Target, isochorismatase-like domain-containing protein: MTSTTLREISTLPTTPAALSDATVILVDYQNTYTRGVMELDGWEAALDEAATLLARARSEGATVIHVMHDGGEGSPYDLQQDIGRIHERVAPAPGEEVVVKTAPNSFVGTRLGELVDAAGHQDVVVAGFMTHMCVTFTAEGAFLRGNSPTVVAAACATRPLPSVAGPVTAAEQHRAALATIGDLYAVVVGTAAELG

Starting nanobody, numbered sequentially along the chain: EVQLVESGGGLVQAGGSLRLSCAASGFRYRFLYKYWYRQAPGKEREWVAAIILNIFTDYADSVKGRFTISRDNSKNTVYLQMNSLKPEDTAVYYCNVQRMLDSDDVEEYWGQGTQVTVSS

Co-folded model of the target and the binder:
């Protein structure tokens, strides 16, 4: 038994975005998360799903925007090194914008908002790394701007983290983040196949 | 074109009720910041009610307990239910909707207004 969500209280829609009338935002699918100190649990499966989502987005006429985090020289997010580059499975194609950010919310200090508005779709699909961080805060950002976000759970991944209440596994972190997102900010679907 | 159209105003006896509607069209965005304002003859426009993030409501002291703001997301419409009306509620009522574009940048729209007249 679970509580009534804020979305239910607010009578917000339960229908996910349709790719023919949506902007797809791919968040931080960088090599950062595929090896080394930032390696995520389940990143391969998430990238497989992201590639499926991206292929559908391209074939169905969605506007596609890629976001990457710049952590500066020598960091795991060093954009001048291979470690900071967008993974090949979801490499940008001509006509797809790439937005560089320095905060978890992809709208902060970037032109992402201008690009989303120019595309003209109310619906926004958000997927990326990490579920609890940039995905969560980007979904909130889109929601607060008046867009209708949908998050694709299988295209997202995260990692285990410590907490004062005891360590949290990657699976627990992922589920908790999805619950947080789905409480108010977005419709959450399991896979890209559930998008319209 | 972006349009807000108020309706539901009119003449009513003191103690009566009216329900105002404000329908938004020409938008493809959800408005998370919705307000009602009113302006009586010879007075400055004053805030009446707000619904924020589709959940949080707040009211001016002069209408609290008598007025209720609500919305219907499927119709992109905001409402003001006005009960126990008083002559001092006589005014032109305006809806106002906003979306946040950036931390310092807000997109704002106003309706044309609808007249409410409360006779004693």
């Amino acid at each position: 038994m679970t509580s009534t969500t804020l979305r239910e209280i607010s009578t917000l829609p339960t229908t996910p975005a349709a790719l023919s009338d949506a902007t797809v935002i791919l968040v931080d699918y960088q090599n950062t998360y595929t090896r080394g100190v930032m390696e995520l649990d389940g990143w391969e499966a998430a990238l497989d799903e992201a590639a499926t989502l991206l292929a559908r987005a391209r074939s169905e006429g969605a506007t596609v925007i890629h976001v990457m985090h710049d952590g500066g020289e020598g960091s795991p997010y060093d954009l001048q090194q291979d470690i900071g580059r967008i993974h090949e499975r979801v490499a940008p194609a001509p006509g797809e914008e790439v937005v560089v950010k320095t905060a978890p919310n992809s709208f902060v200090g970037t032109r992402l908002g201008e690009l989303v508005d120019a595309a003209g779709h109310q619906d926004v699909v958000v997927a990326g790394f990490m579920t609890h961080m940039c995905v969560t805060f980007t979904a909130e950002g889109a929601f607060l701007r008046g867009n209708s976000p949908t998050v694709v759970a299988a295209a997202c991944a995260t990692r285990p983290l410590p907490s004062v209440a005891g360590p949290v596994t990657a699976a627990e972190q992922h589920r908790a983040a999805l619950a947080t997102i789905g409480d108010l900010y977005a419709v959450v679907v399991g896979t890209a196949a559930e998008l319209g | 074109e972006v349009q807000l159209v108020e309706s539901g105003g009119g003449l009513v006896q003191a103690g009566g009720s009216l329900r105002l509607s404000c329908a938004a069209s020409g938008f493809r965005y959800r408005f998370l910041y919705k307000y009602w304002y009113r302006q009586a003859p010879g007075k400055e426009r004053e805030w009446v009610a707000a619904i924020i993030l589709n959940i949080f409501t707040d009211y001016a002291d002069s209408v609290k307990g008598r007025f209720t703001i609500s919305r219907d997301n499927s119709k992109n419409t905001v409402y003001l239910q006005m009960n126990s009306l008083k002559p001092e509620d006589t005014a032109v009522y305006y809806c106002n909707v906003q979306r946040m574009l950036d931390s310092d940048d807000v997109e704002e729209y106003w309706g044309q207004g609808t007249q409410v007249t409360v006779s004693s």

All structures and binding effects here are model predictions, so experiments could show something different.

## Step 1: R28K/R30T/M100K

R28K/R30T/M100K is predicted to leave the complex about as stable as before. In CDR1, K28 keeps the hydrogen bond to target G120's backbone. T30 gives up packing on target L12 and G146 and trades a hydrogen bond to S148 for one to Q122, but retains the backbone pairing with G146. Position 100, in CDR3, only grazes the target either way. The starting design remains the current lead.

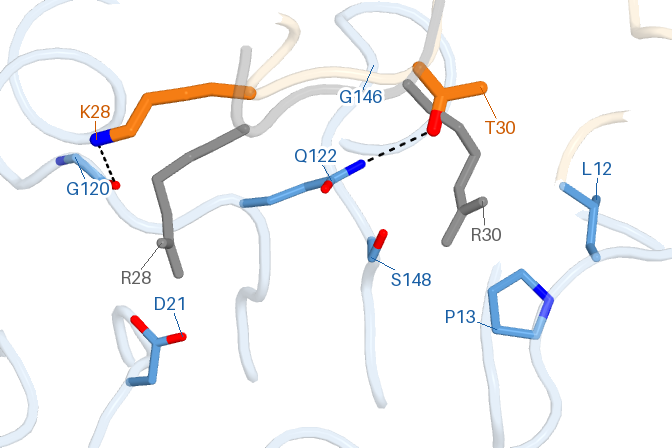
R30T and R28K near target G120, Q122, G146 and S148, with old side chains in gray, new ones in orange and target residues in blue. Each close-up shows one of several predicted models, with close polar atoms joined by dashes; only those that persist from model to model count as bonds in the text.

## Step 2: M100L

Predicted binding under M100L is preserved. Like methionine, leucine only brushes target L144 and R145, so the swap seems to add nothing. It is not kept.

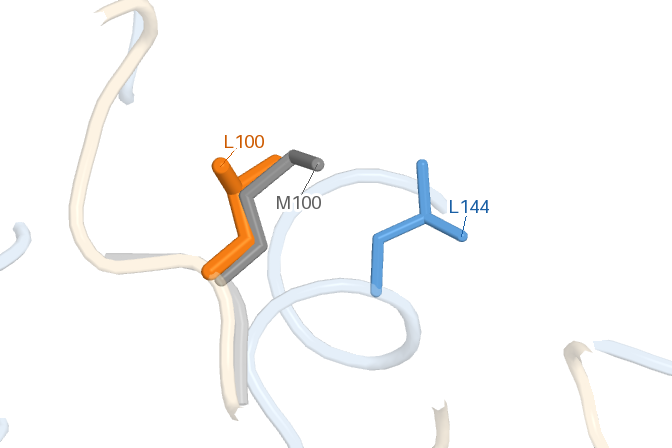
M100L beside target L144.

## Step 3: R30D/L32N

The R30D/L32N variant is expected to bind less well, and it cannot be placed reliably. L32, in CDR1, rests on target F143 and L144, a greasy surface that probably suits asparagine poorly, though the charge reversal at 30 could also contribute. Both changes are dropped.

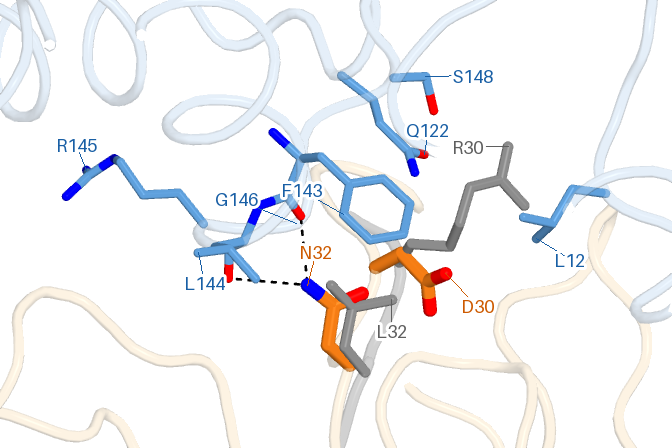
R30D and L32N near target L12, F143, L144 and G146.

## Step 4: Y29F/R99N

Modeling suggests that Y29F/R99N costs a great deal of affinity, leaving the pose uncertain. In the current lead, Y29 lies against target G146 and N147, while CDR3's R99 forms a salt bridge with target D117 and a hydrogen bond to R145's backbone. Short, neutral asparagine cannot make that bridge, a plausible cause, but the lost tyrosine hydroxyl is not tested separately.

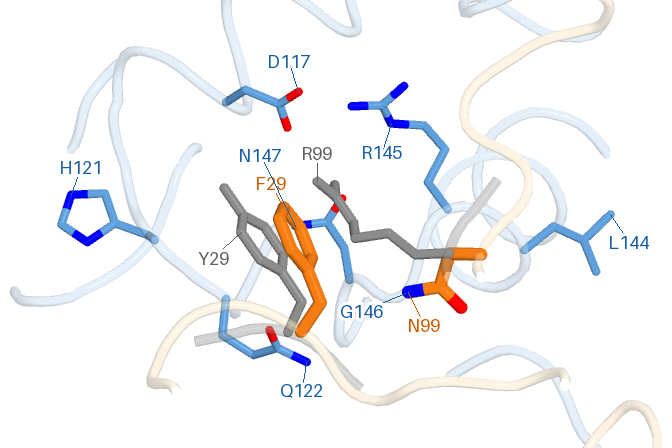
Y29F and R99N near target D117, R145, G146 and N147.

## Step 5: Y29D/L32F

Y29D/L32F is predicted to destabilize the complex severely, with no dependable pose. Aspartate removes the ring covering target G146 and N147 and may be repelled by nearby D117. F32 stays hydrophobic but could be too bulky against target F143 and L144.

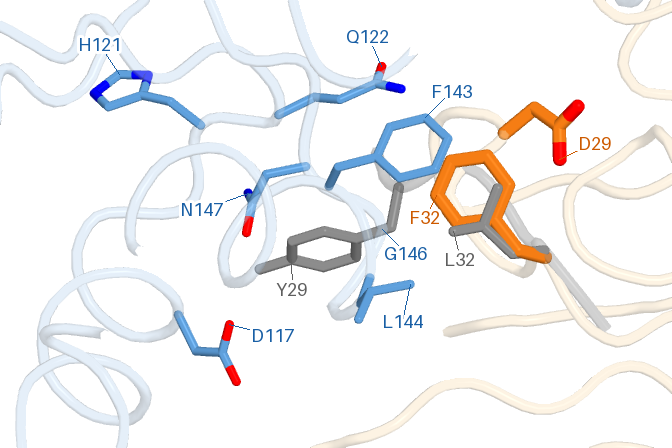
Y29D and L32F, overlaid on the earlier design's pose, near target D117, F143, L144 and G146.

## Step 6: Y29E/L101F

Computed binding under Y29E/L101F is badly impaired, and the placement is again unclear. An acid at 29 may pose the same problem as before. L101 bonds to target R145 through its backbone, so its contacts say little about phenylalanine's effect.

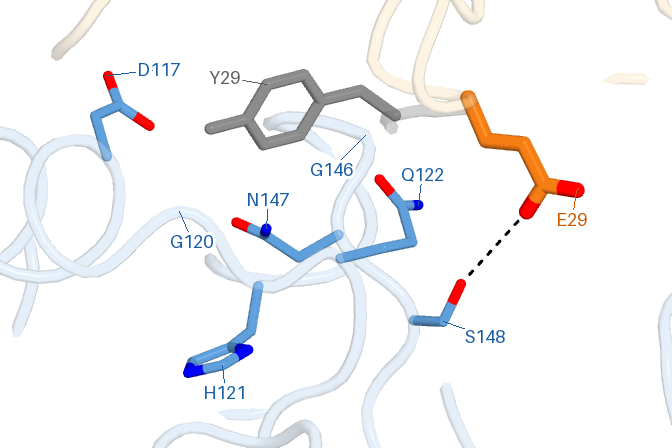
Y29E near target D117, G146 and N147.

## Step 7: L53Y/R99Q

The L53Y/R99Q variant is expected to be far less able to bind, and no trustworthy pose emerges. Glutamine removes the charge that pairs with target D117. Tyrosine also adds bulk in CDR2, where L53 only skims target S10, F143 and L144, so either change could be responsible.

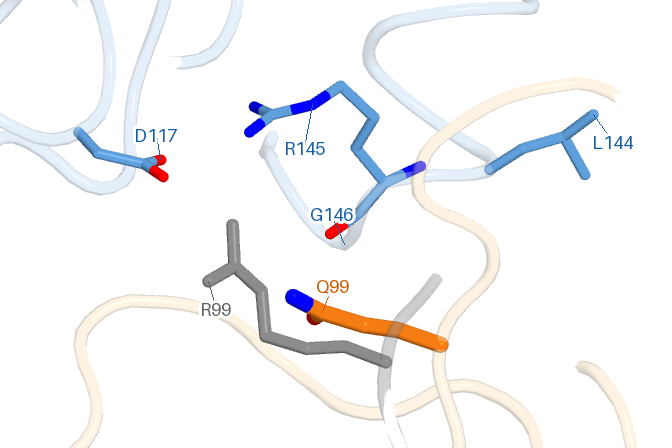
R99Q near target D117 and R145.

## Step 8: I55A

Modeling suggests the binder gains affinity with I55A. This CDR2 position shifts its packing from target L6 to I9. Binder L53 now packs on target F143, and both L53 and N54 hydrogen-bond to target S10, while framework R71 loses its hold there. The smaller side chain may let this loop settle closer. This becomes the current lead.

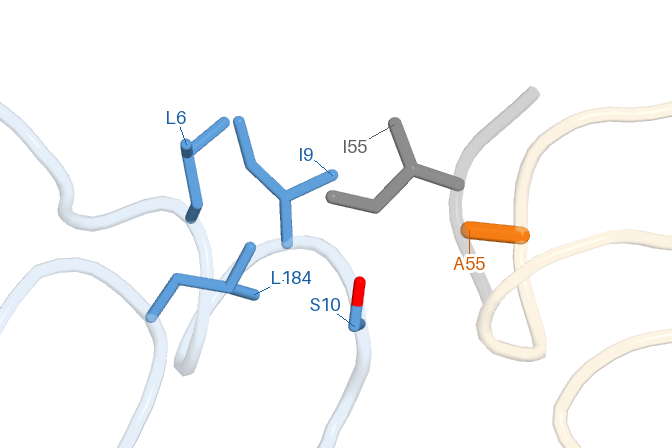
I55A near target L6, I9 and S10.

## Step 9: R30N/L32P/Y33W

R30N/L32P/Y33W is predicted to stabilize the complex. N30 sheds arginine's side-chain contacts but keeps the backbone bond to target G146. P32 packs on target L144 and G146 instead of F143 and L144, and W33 presses on L144, which tyrosine hardly reached. Binder Y29 gains a hydrogen bond to target D117 and F56 meets L6, although CDR2's new bonds to S10 and its I9 contact disappear.

Better nonpolar coverage of target L144 is a reasonable explanation, but this step cannot apportion credit. All three changes are carried forward.

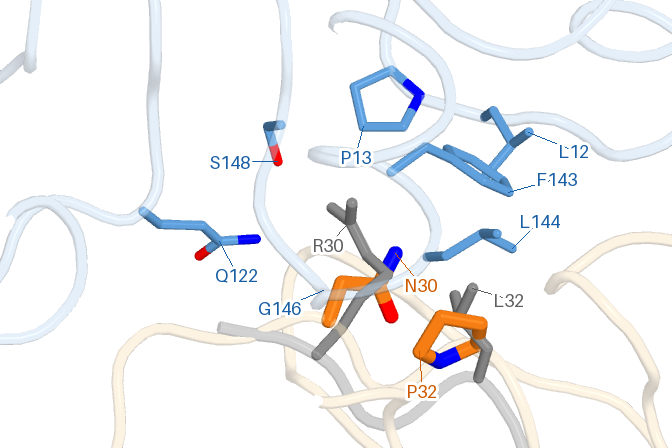
R30N and L32P near target F143, L144 and G146.

## Step 10: R28N/Y29K

Predicted binding under R28N/Y29K is impaired. N28 still bonds to target G120 but loses packing on Q122. K29 replaces tyrosine's hydrogen bond to target D117 with a salt bridge and still touches G146. That looks attractive, but a flexible lysine may be a poor substitute for a rigid ring. The current lead stays.

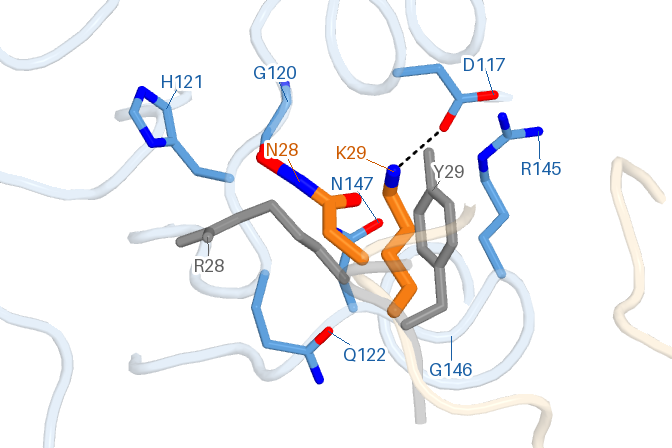
Y29K and R28N near target D117, G120, Q122 and G146.

## Step 11: Y29R/R99T/L101H

The Y29R/R99T/L101H variant is expected to bind far less well, and its pose shifts. R29 takes on R99's bonds to target D117 and R145's backbone, along with its proximity to R145's positive charge. T99 and H101 make only glancing contact, and binder M100 loses its backbone pairing with target L144. Supplying the salt bridge from CDR1 apparently cannot compensate for loosening CDR3.

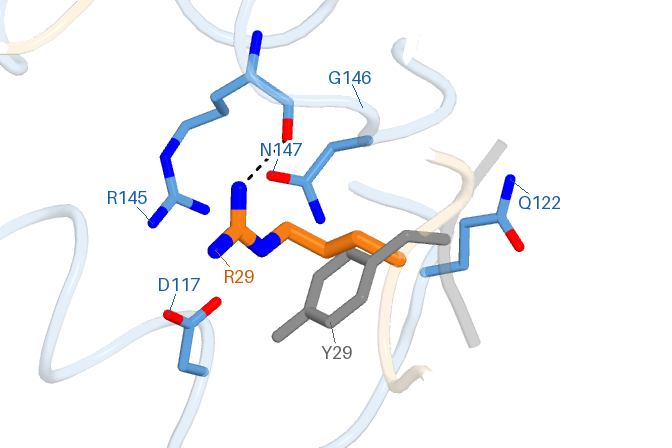
Y29R near target D117, R145 and G146.

## Step 12: N30R/A55I/S103A

Modeling suggests the binder retains its affinity with N30R/A55I/S103A. R30 adds packing on target P13 and G146, and I55 on L6 and S10, while position 103 has no persistent contact. Binder Y29 loses its bond to target D117 and F56 leaves L6, so gains and losses may cancel. Alanine at 55 does not appear essential in this setting, but the current lead is unchanged.

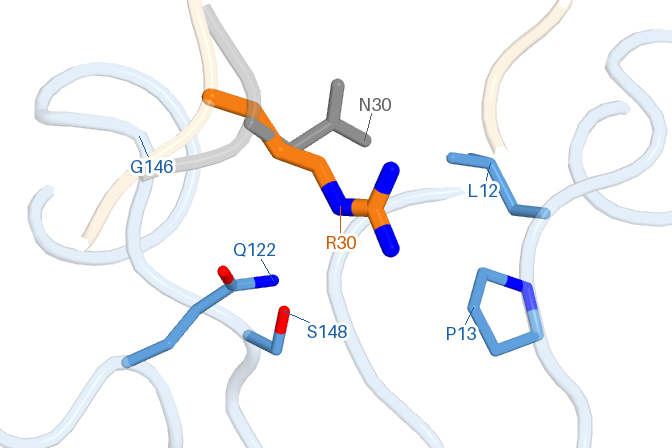
N30R near target P13 and G146.

## Step 13: W33L

W33L is predicted to destabilize the complex. Leucine loses tryptophan's steady contact with target L144, and binder P32 comes away from target G146. This lone change suggests that position 33 needs size as well as hydrophobicity. W33 stays.

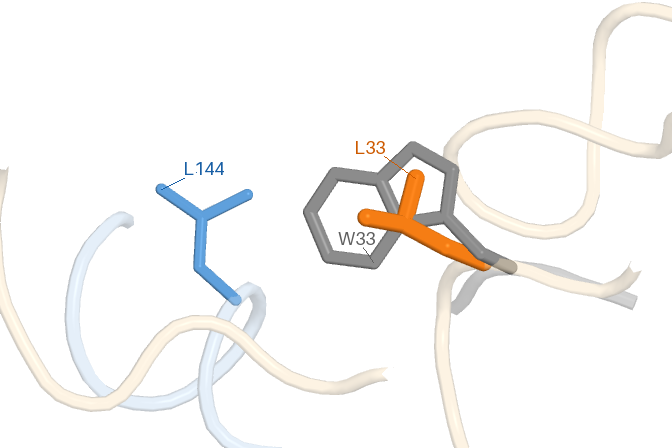
W33L beside target L144.

## Step 14: N54Q/M100W

Computed binding under N54Q/M100W is improved. The longer Q54 packs on target L12 and F143, where asparagine made little contact. M100 packed only on target L144, whereas W100 spreads over F107, V108, G141, L144 and R145 and keeps the backbone pairing with L144. Binder D102 also gains packing on target V108 and a hydrogen bond to G109's backbone.

The broad indole seems well suited to this largely nonpolar patch, though Q54 may share the credit. Both changes enter the current lead.

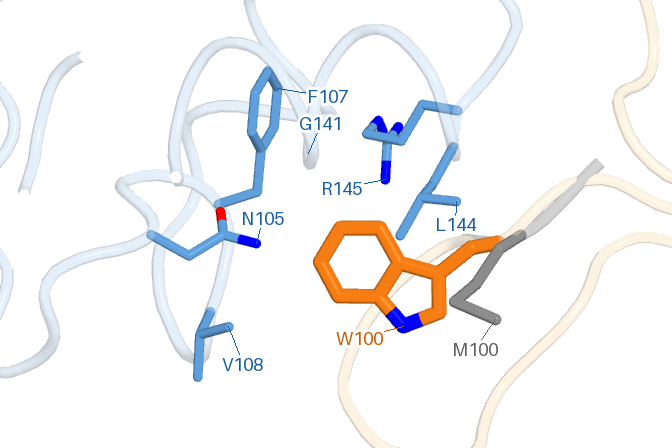
M100W near target F107, V108, G141, L144 and R145.

## Step 15: Y29K/L101V/D102A

The Y29K/L101V/D102A variant is expected to be less able to bind. K29 again forms a salt bridge with target D117, and V101 preserves the backbone bond to R145, but A102 loses the contacts with V108 and G109. Losing those or the tyrosine ring could explain the decline, and the changes are discarded.

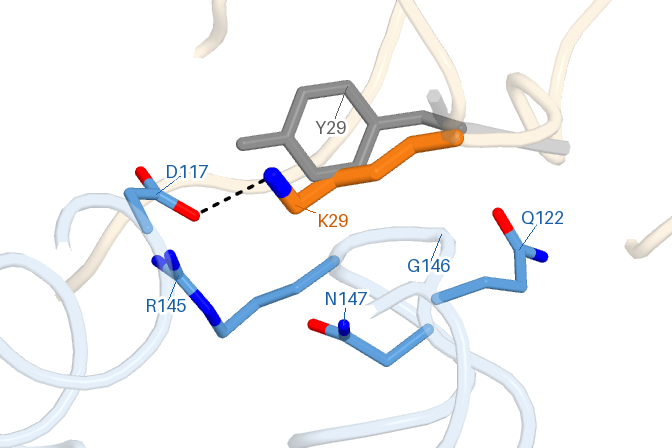
Y29K near target D117, Q122, G146 and N147.

## Step 16: A55S/D102S

Modeling suggests a large loss of affinity with A55S/D102S, and the pose becomes uncertain. A55 has only marginal contact with target S10 and L184 in the current lead. Suspicion therefore leans toward losing D102's hold on target V108 and G109, although neither serine is tested alone.

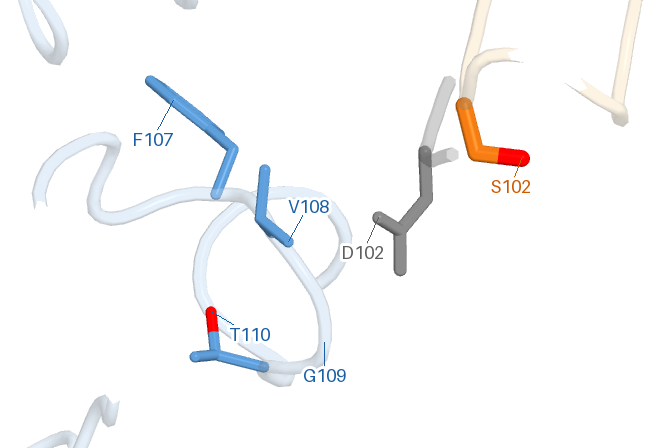
D102S, overlaid on the earlier design's pose, near target V108 and G109.

## Step 17: N30T/L53M/L101G

N30T/L53M/L101G is predicted to destabilize the complex greatly. T30 keeps the bonds to target Q122 and G146, but position 53 moves from target F143 and L184 to L144 and Y185. G101 loses the backbone bond to target R145, and binder D102 lets go of V108 and G109. Glycine may make CDR3 too flexible, though the repacking at 53 could matter too.

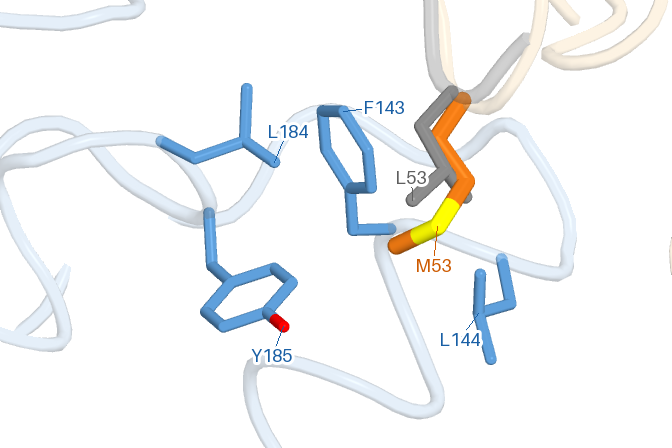
L53M near target F143, L144, L184 and Y185.

## What the predictions favor

The best design comes from step 14. It carries R30N/L32P/Y33W/N54Q/I55A/M100W and is predicted to bind far better than the start, with a confidently modeled interface.

Final sequence: EVQLVESGGGLVQAGGSLRLSCAASGFRYNFPWKYWYRQAPGKEREWVAAIILQAFTDYADSVKGRFTISRDNSKNTVYLQMNSLKPEDTAVYYCNVQRWLDSDDVEEYWGQGTQVTVSS

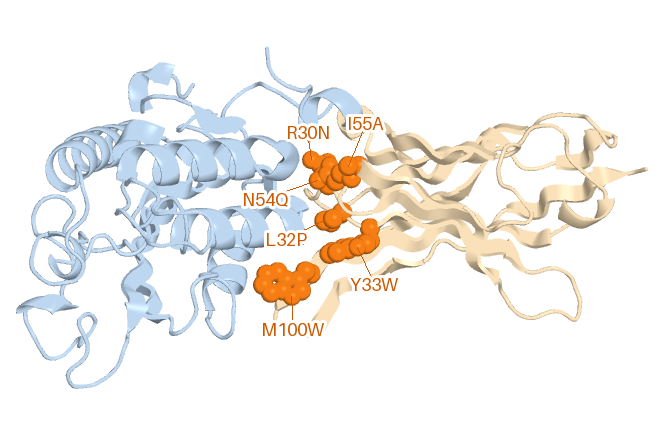
The final complex, with the target in pale blue, the binder in pale orange and side chains that differ from the start as orange spheres.

The predictions favor broad nonpolar coverage around target F143 and L144. That means large aromatics at binder positions 33 and 100, supported by P32, L53 and Q54. On the polar side, they favor Y29 and R99 engaging target D117, and D102 reaching G109. Backbone bonds from binder positions 30, 100 and 101 to target G146, L144 and R145 help set the loops in place. Position 30 accepts several side chains, and 55 can be alanine or, in some settings, isoleucine.

Avoid shrinking W33, and be wary of replacing Y29, R99, L101 or D102. Every variant altering one of those four has weaker predicted binding, although always alongside other changes. In particular, a new salt bridge from position 29 never comes with a predicted gain.